The binder covers a patch of an ABM domain-containing protein from Streptomycetaceae in which strands meet a loop and neighbouring helices. This surface mixes acidic and basic side chains with aromatic and aliphatic ones. The binder is a nanobody (VHH) of 121 residues.

Target sequence: MKAMIAWWDLGASQQTAGTLRAFIREEAGKSWSHIPGLVLKFWISSPEQNRWGAVLIWESAEAAGAARLPRSAAEIIGHPLDFREWFDVEATVEGDHGLPSLDGLGPALQPPPEQPGT

Starting nanobody: QVQLQESGGGLVQPGGSLRLSCAASGFLDINYDTYWVRQAPEKGLEWVSVIDDLTGFKYYADSVKGRFTVSRDNAKNTLYLQMNSLKPEDAAQYYCAKGKRYLSTLKIAVRGQGTQVTVSS

Modelled complex:
């Protein structure tokens, strides 16, 4: 089992966290759910460091290397990843949490909060 | 051990086209991507294009966007650079390289001996 952590510095891009949330909402969530060997993907950001990225958990390095990935933020950010590191997953534990599922969580994949009447 | 060998360089007229090839043998860690870089006389290495070895996404330097296209044939373990609308400023030694980016810095782990591209009328 492999983990990958990757991010871009958005300083050299026209994209922002806001535009990337919109892109994820419209494009990426559905496309990633059927990738063979992908255990979990979650998108991450650091507003303080002006960074956008993701963490991917793969069943194996072979599955990761064989994967045909959907359209991603890479296409619109306009430059290569500023950081990418691969790790072996040494162990996993699923905690006791009140979440119904890990799927569809986070502000990019959930509808924006309803605005009070306009 | 990874070995890279570039080919397909030559002399072309301005506006002409060339296709460079990079034959790869061996395996380097999945932490590296495959780059085309170039070096003109009395200049440092300039990155030209990259294909992410994992995702297949392609990126280009601003100076070559819309004119150059990188591609990969996984069955042949070969990377290609199609260069169209060539300009005199594209003249350089072109290298295929395995590299890793951190912020604006490219660290090259291995590259080939290069292939010369010359653009003159």
């Amino acid at each position: 089992m492999k983990a990958m952590i990757a991010w871009w510095d958005l300083g050299a891009s026209q994209q922002t966290a806001g535009t990337l949330r919109a892109f994820i909402r419209e494009e990426a969530g559905k496309s990633w759910s059927h990738i063979p060997g992908l255990v979990l993907k979650f998108w991450i950001s650091s507003p303080e460091q002006n960074r956008w990225g993701a963490v991917l958990i793969w069943e194996s390095a072979e599955a990761a290397g064989a994967a045909r990935l959907p359209r991603s933020a890479a296409e619109i950010i306009g430059h290569p990843l500023d950081f990418r590191e691969w790790f072996d997953v040494e162990a996993t534990v699923e905690g006791d949490h009140g979440l119904p599922s890990l799927d569809g969580l986070g502000p990019a994949l959930q509808p924006p909060p309803e605005q009070p009447g306009t | 051990q990874v070995q890279l060998q570039e080919s397909g360089g030559g002399l072309v007229q301005p506006g002409g086209s060339l296709r460079l090839s990079c034959a790869a043998s061996g395996f380097l860690d999945i932490n590296y991507d495959t780059y085309w870089v170039r070096q003109a006389p009395e200049k440092g290495l300039e990155w030209v294009s990259v294909i992410d070895d994992l995702t297949g996404f392609k990126y280009y330097a601003d100076s070559v966007k819309g004119r150059f296209t990188v591609s990969r044939d996984n069955a042949k373990n070969t990377l290609y650079l199609q260069m169209n609308s060539l300009k005199p400023e594209d003249a350089a030694q072109y290298y295929c390289a395995k590299g890793k980016r951190y912020l604006s810095t490219l660290k090259i782990a291995v590259r080939g001996q290069g292939t010369q591209v010359t653009v003159s009328s």

Residues are numbered sequentially along each chain, without an antibody numbering scheme. In the starting design, CDR1 lies against Arg84 and Trp86 of the target. CDR2 reaches these and other target residues, including Ala74 and Pro80, while CDR3 meets the target's Trp7, Pro80, Asp82, Phe83 and Glu85.

All structures and outcomes here are computed, not measured, with each shift in binding reflecting how a structure prediction model rates the variant's interface. Each round makes one change to the template, meaning the best design up to that point.

## Round 1: Tyr35Leu

With Tyr35Leu, the binder's predicted hold on the target loosens. Tyr35, in CDR1, only grazes the target's Pro80, yet the leucine variant cannot be placed on the target with confidence. So light a contact does not explain the loss, and the starting design remains the template.

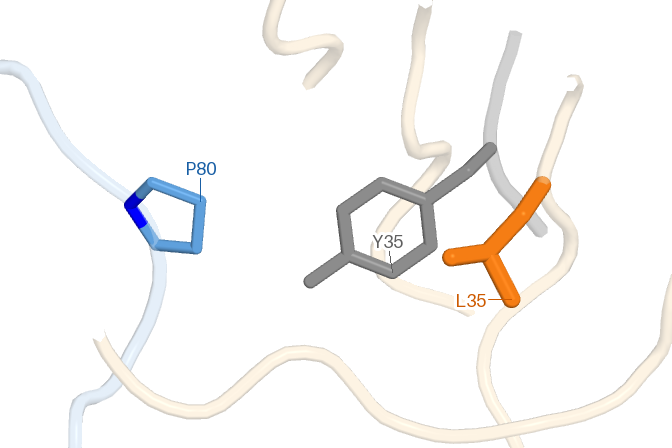
Tyr35Leu beside the target's Pro80, with the old side chain in gray, the new one in orange and the target in blue. The close-ups each come from a single predicted structure, whose polar contacts are dashed; the text goes by what most predictions agree on, which may be fewer bonds.

## Round 2: Phe57Leu

The model indicates that Phe57Leu strengthens the interface. In CDR2, both side chains rest against Ala74 and Glu75 on a target helix, and the binder's Leu54 gains contact with the target's Arg84. The smaller, more flexible leucine may fit this helix more comfortably than a rigid ring does. The variant becomes the template.

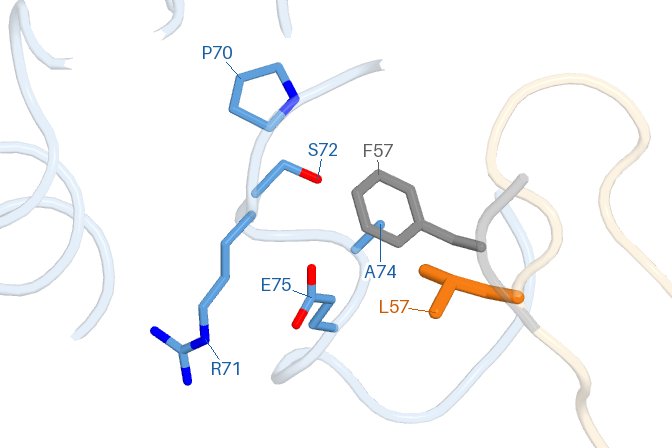
Phe57Leu with target residues Pro70, Arg71, Ser72, Ala74 and Glu75.

## Round 3: Lys100Val

The nanobody with Lys100Val is a weaker predicted binder than the template. Lys100, in CDR3, forms a salt bridge with the target's Glu85, whereas the short, uncharged valine merely brushes the target's Arg84. Other contacts shift too, with the binder's Tyr102 leaving the target's Trp7, but the missing charge pair is the likeliest cause. Lys100 stays.

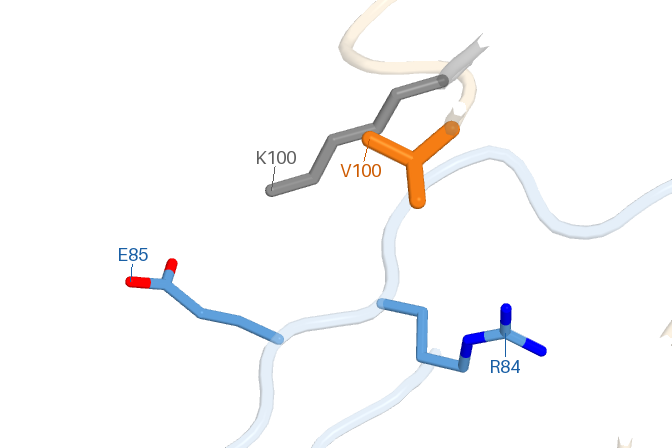
Lys100Val with target residues Arg84 and Glu85.

## Round 4: Tyr59Val

For Tyr59Val, the model expects binding to fall sharply. In the template, this CDR2 tyrosine lies along Gly78, His79 and Pro80 of the target loop and hydrogen-bonds to the backbone of Ala74. The variant yields no reliable arrangement of the complex, so its contacts are unknown, although valine is plausibly too short to replace the ring. Tyr59 is retained.

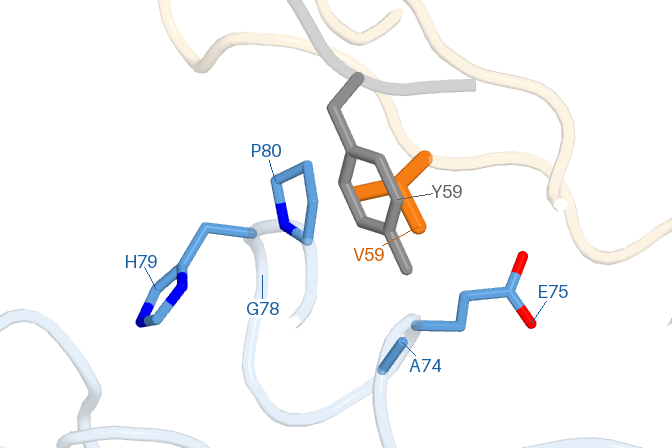
Tyr59Val with target residues Ala74, Glu75, Gly78, His79 and Pro80.

## Round 5: Val50Ile

The prediction for Val50Ile is improved binding relative to the template. This CDR2 position sits against the target's Pro80 before and after the change, and the extra carbon of isoleucine may fill the space beside the nonpolar proline ring more completely. The gain comes even though the binder's Tyr59 loses its hydrogen bond to the target's Ala74. Ile50 is carried forward alongside Leu57.

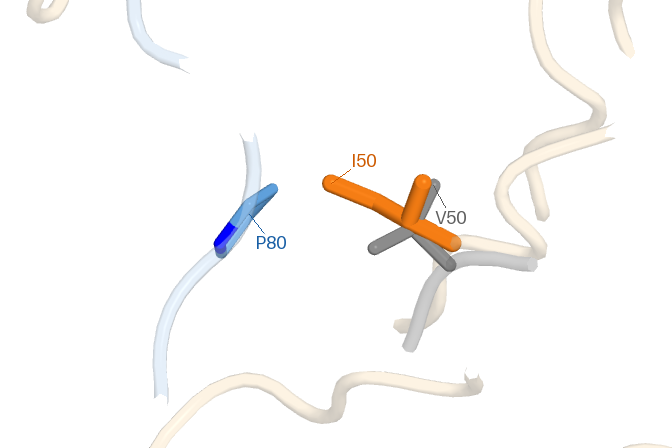
Val50Ile beside the target's Pro80.

## Round 6: Arg101Met

The main point about Arg101Met is that it weakens the modelled interaction. Arg101, in CDR3, lies against the target's Pro80, hydrogen-bonds to the backbone of Pro80 and Leu81, and forms a salt bridge with Asp82. Methionine is long but has neither charge nor side-chain hydrogen-bond donors, and it only skims the target from Leu81 to Arg84. The lost polar contacts probably account for the decline, and the template stands.

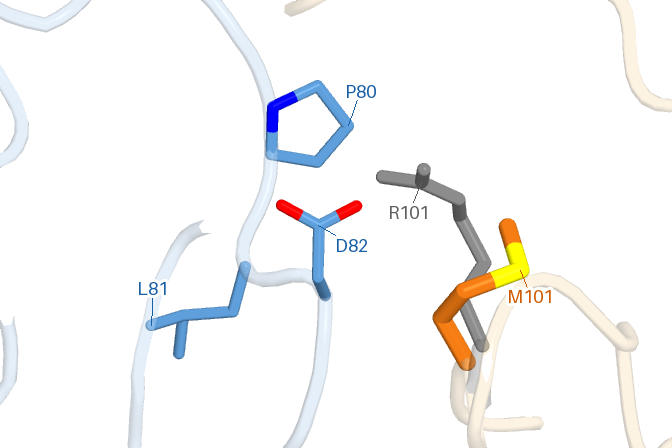
Arg101Met with target residues Pro80, Leu81 and Asp82.

## Round 7: Tyr102Ser

With Tyr102Ser, the computed grip on the target slackens. Tyr102, in CDR3, nestles against two aromatic strand residues of the target, Trp7 and Phe83. Serine exchanges these contacts for a hydrogen bond to the target's Glu85, and the binder's Leu103 trades Trp7 for Phe83. The new bond apparently cannot make up for the aromatic packing, so the change is dropped.

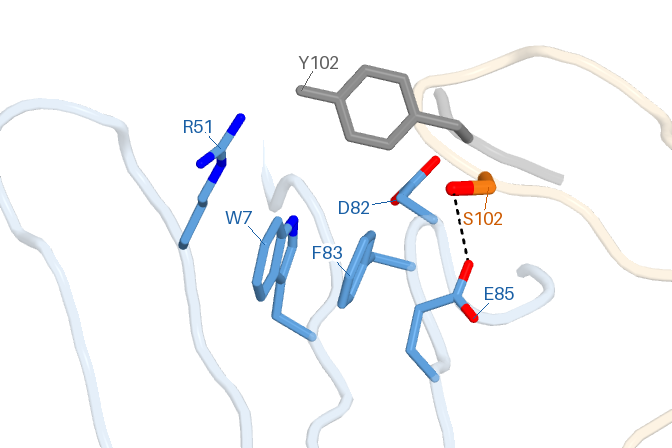
Tyr102Ser with target residues Trp7, Arg51, Asp82, Phe83 and Glu85.

## Round 8: Arg101Ile

According to the model, Arg101Ile weakens the interface. Arginine's salt bridge and hydrogen bonds give way to a marginal contact with the target's Asp82, and the binder's Tyr102 and Leu103 both lose the target's Trp7. As with methionine, a nonpolar residue here seems to unsettle the neighbouring part of CDR3. Arg101 remains.

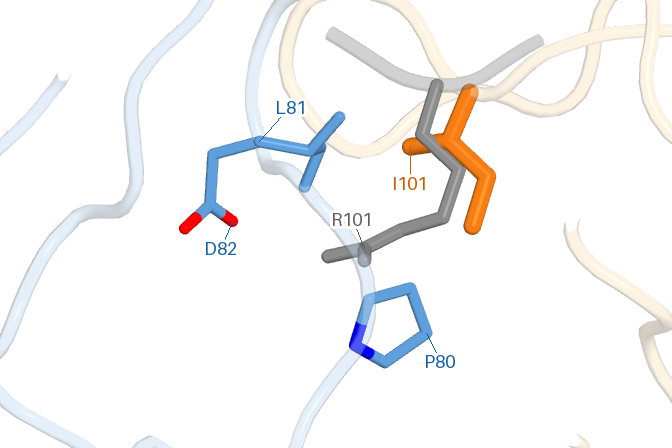
Arg101Ile with target residues Pro80, Leu81 and Asp82.

## Round 9: Tyr102Asp

The nanobody carrying Tyr102Asp is predicted to be a far weaker binder than the template. The model finds no dependable placement for it, so what replaces the tyrosine's contacts cannot be read. A small, charged side chain is presumably a poor partner for the target's Trp7 and Phe83, and may be repelled by its nearby Asp82. The template keeps Tyr102.

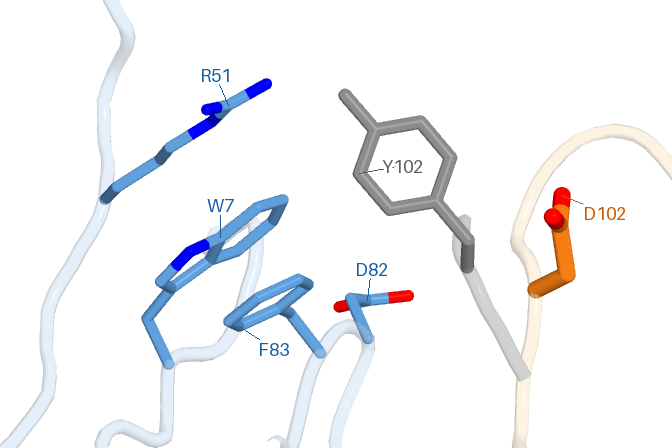
Tyr102Asp, laid onto the template's pose, with target residues Trp7, Arg51, Asp82 and Phe83.

## Round 10: Tyr102Phe

For Tyr102Phe, binding is expected to stay about level. Phenylalanine preserves the contacts with the target's Trp7 and Phe83, while the binder's Leu54 exchanges the target's Trp86 for Leu69. Because only the hydroxyl is removed, the result suggests that the ring supplies most of what this position contributes. With no clear gain, the template is unchanged.

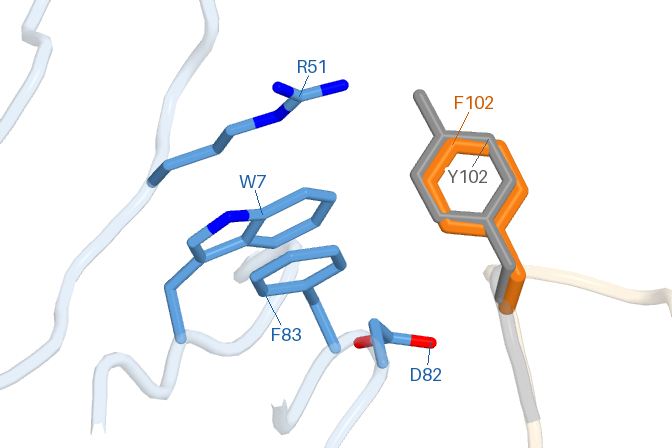
Tyr102Phe with target residues Trp7, Arg51, Asp82 and Phe83.

## Round 11: Ile50Trp

The prediction for Ile50Trp is greatly weakened binding relative to the template. Tryptophan still meets the target's Pro80, but the binder's Tyr59 parts from the target's His79, and the binder's Thr55 picks up the target's Ser72. The bulky indole probably overfills a space that suits isoleucine and disturbs the seating of CDR2. Ile50 stays.

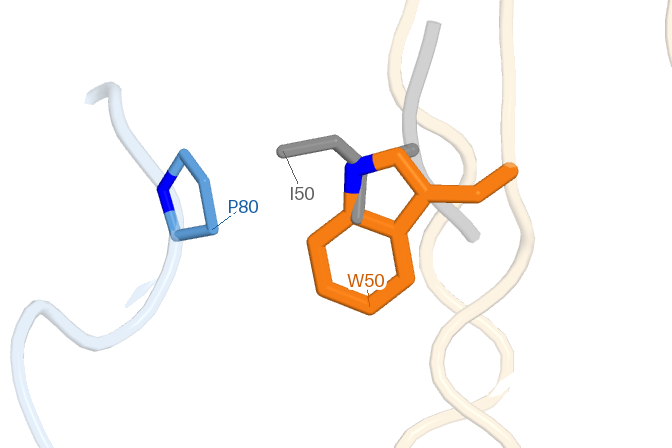
Ile50Trp beside the target's Pro80.

## Round 12: Asp53Val

What matters about Asp53Val is that it strengthens the predicted interaction. Asp53, in CDR2, has no consistent contact with the target, and valine only just reaches the target's Arg84, so the contacts do not explain the gain. An effect on the shape or charge of CDR2 is possible but unproven. Val53 joins Ile50 and Leu57 in the template.

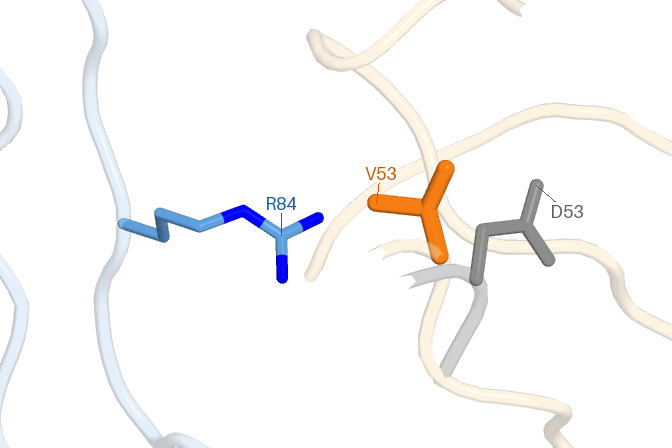
Asp53Val beside the target's Arg84.

## Round 13: Tyr59Thr

With Tyr59Thr, the binder's modelled hold loosens markedly. Threonine touches the target's His79 and Pro80, as tyrosine does, and the binder's Trp47 and Arg101 even add contacts with Pro80. The pattern of contacts therefore does not account for the loss. Taken with the valine variant, the result suggests that a small, branched residue cannot match the broad surface of the ring. Tyr59 is kept.

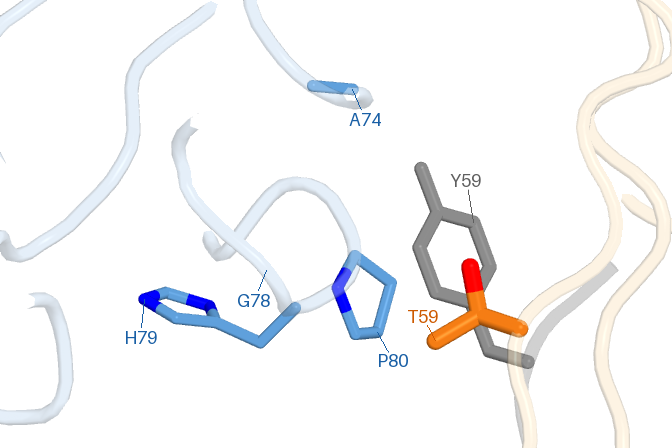
Tyr59Thr with target residues Ala74, Gly78, His79 and Pro80.

## Round 14: Tyr102Ser

The model finds that Tyr102Ser, now made in the template containing Val53, weakens the interface. Serine again hydrogen-bonds to the target's Glu85 in place of packing against Trp7 and Phe83, and the binder's Leu103 again leaves Trp7. The agreement with round 7 supports a need for the ring, and the change is not adopted.

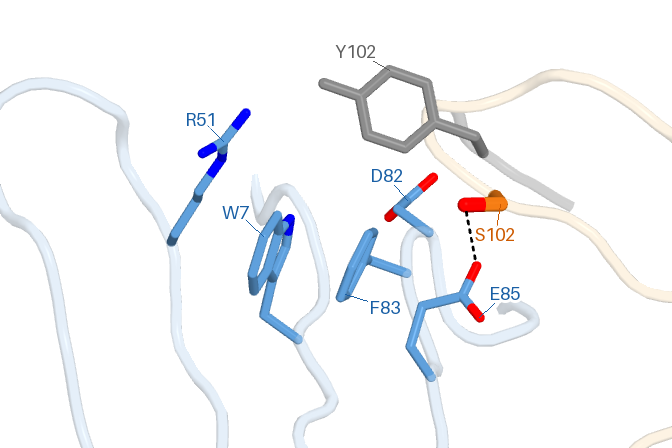
Tyr102Ser with target residues Trp7, Arg51, Asp82, Phe83 and Glu85.

## Round 15: Arg101Met

The nanobody with Arg101Met ranks as a weaker predicted binder than the current template. Methionine rests against the target's Asp82 but cannot reproduce arginine's salt bridge to it or the hydrogen bond to Leu81. The backbone hydrogen bond between the binder's Leu103 and the target's Asp82 also disappears. Simple contact appears to be no substitute for polar pairing, and Arg101 is retained.

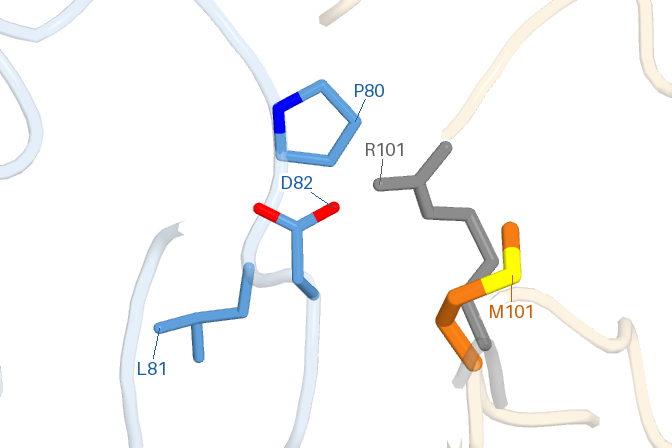
Arg101Met with target residues Pro80, Leu81 and Asp82.

## Round 16: Tyr102Val

For Tyr102Val, the model expects binding to decline. Where tyrosine presses against the target's Trp7 and Phe83, valine makes only glancing contact with Asp82, Phe83 and Glu85. Nonpolar character alone thus seems insufficient, probably because valine lacks the reach and flat face of a ring. The template stands.

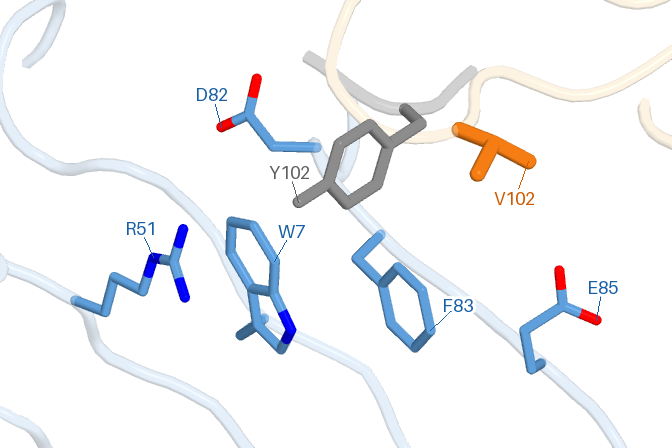
Tyr102Val with target residues Trp7, Arg51, Asp82, Phe83 and Glu85.

## Round 17: Arg101Trp

The computed verdict on Arg101Trp is much weaker binding than the template's. Tryptophan leans on the target's Asp82, but the salt bridge, the hydrogen bond to Leu81 and the packing against Pro80 are gone. The binder's Tyr102 also loses the target's Trp7. Rigid bulk may add to the cost of removing the charge, and the change is set aside.

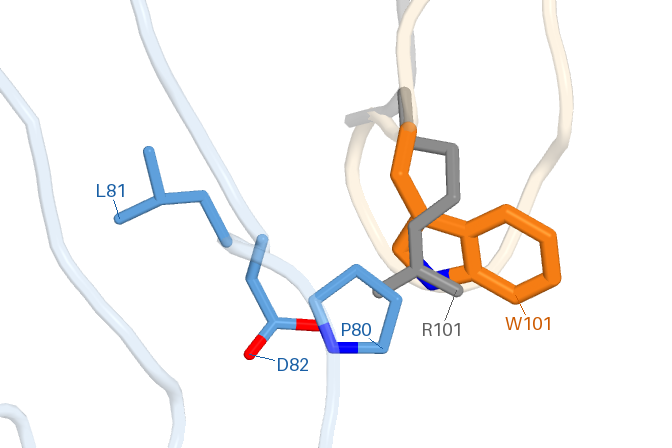
Arg101Trp with target residues Pro80, Leu81 and Asp82.

## Round 18: Asn31Ser

The point to note about Asn31Ser is that it leaves the predicted interaction much as it was. In the template, this CDR1 asparagine lightly touches the target's Arg84 and Trp86, and serine keeps a faint contact with Trp86. Exchanging small polar residues at a loosely engaged position plausibly matters little. The template keeps Asn31.

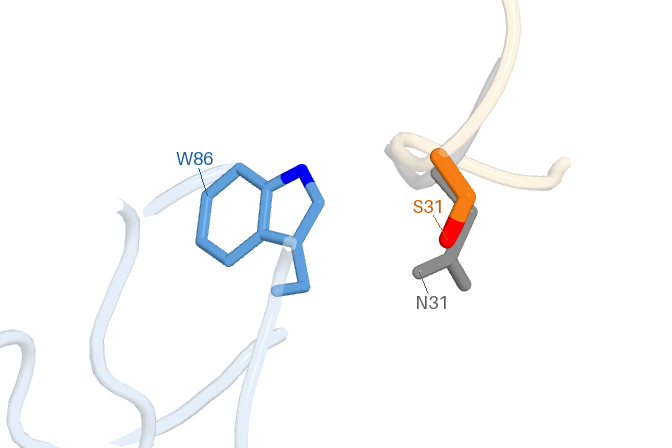
Asn31Ser beside the target's Trp86.

## Round 19: Tyr102Asp

With Tyr102Asp in the current template, the predicted hold on the target loosens greatly. Aspartate keeps contact with the target's Phe83 but not with Trp7. Despite some new contacts elsewhere, the binder's Arg101 loses its salt bridge to the target's Asp82, and the binder's Leu57 leaves the target's Ala74 and Glu75. An acid near Asp82 may therefore disturb the interface well beyond its own position. Tyr102 stays.

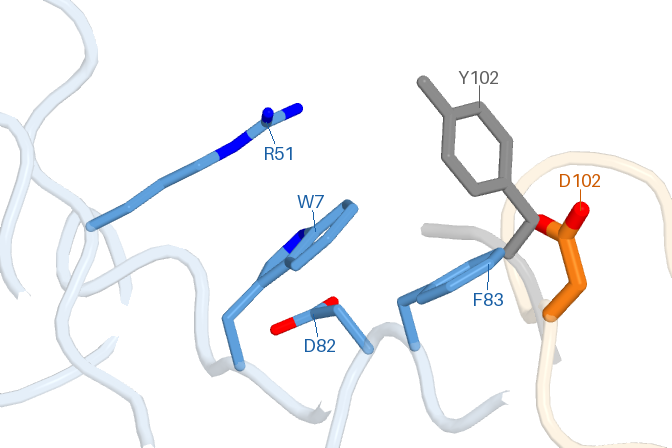
Tyr102Asp with target residues Trp7, Arg51, Asp82 and Phe83.

## What the predictions favor

The best design overall is Val50Ile + Asp53Val + Phe57Leu, the template established in round 12. Its predicted binding is far better than that of the starting design, although the modelled interface is only moderately confident.

Final nanobody: QVQLQESGGGLVQPGGSLRLSCAASGFLDINYDTYWVRQAPEKGLEWVSIIDVLTGLKYYADSVKGRFTVSRDNAKNTLYLQMNSLKPEDAAQYYCAKGKRYLSTLKIAVRGQGTQVTVSS

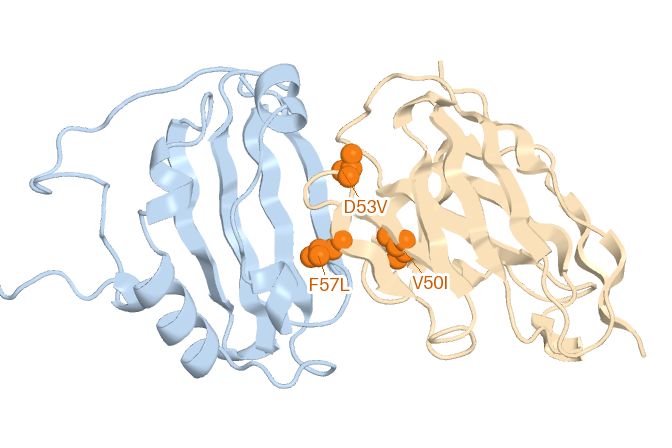
The final complex, with the target in pale blue, the binder in pale orange and the side chains that differ from the start as orange spheres.

The predictions favor a binder that answers the charges along the target strand running from Asp82 to Trp86. In CDR3, Arg101 pairs with the target's Asp82 and Lys100 with its Glu85, and every uncharged replacement tried fares worse. The binder's Asp33 and Asp52 pair with the target's Arg84, Ile30 and Leu54 cover its Trp86, and Leu103 bonds to its backbone at Asp82, although no round tests these five positions directly.

Beside the charge pairs, the predictions favor nonpolar surfaces of the appropriate size. Binder position 102 does best with an aromatic ring, either tyrosine or phenylalanine, against the target's Trp7 and Phe83, and position 59 with tyrosine against its His79 and Pro80. Medium aliphatic residues are preferred at position 50, where isoleucine meets the target's Pro80, and at position 57, where leucine meets the target helix. Valine outranks aspartate at position 53 for reasons that remain unclear, and position 31 accepts asparagine or serine.

The substitutions to avoid in the binder, on this computed evidence, are small residues at 59 or 102, particularly aspartate at 102, along with tryptophan at 50 or 101, leucine at 35, and the removal of the positive charge at 100 or 101.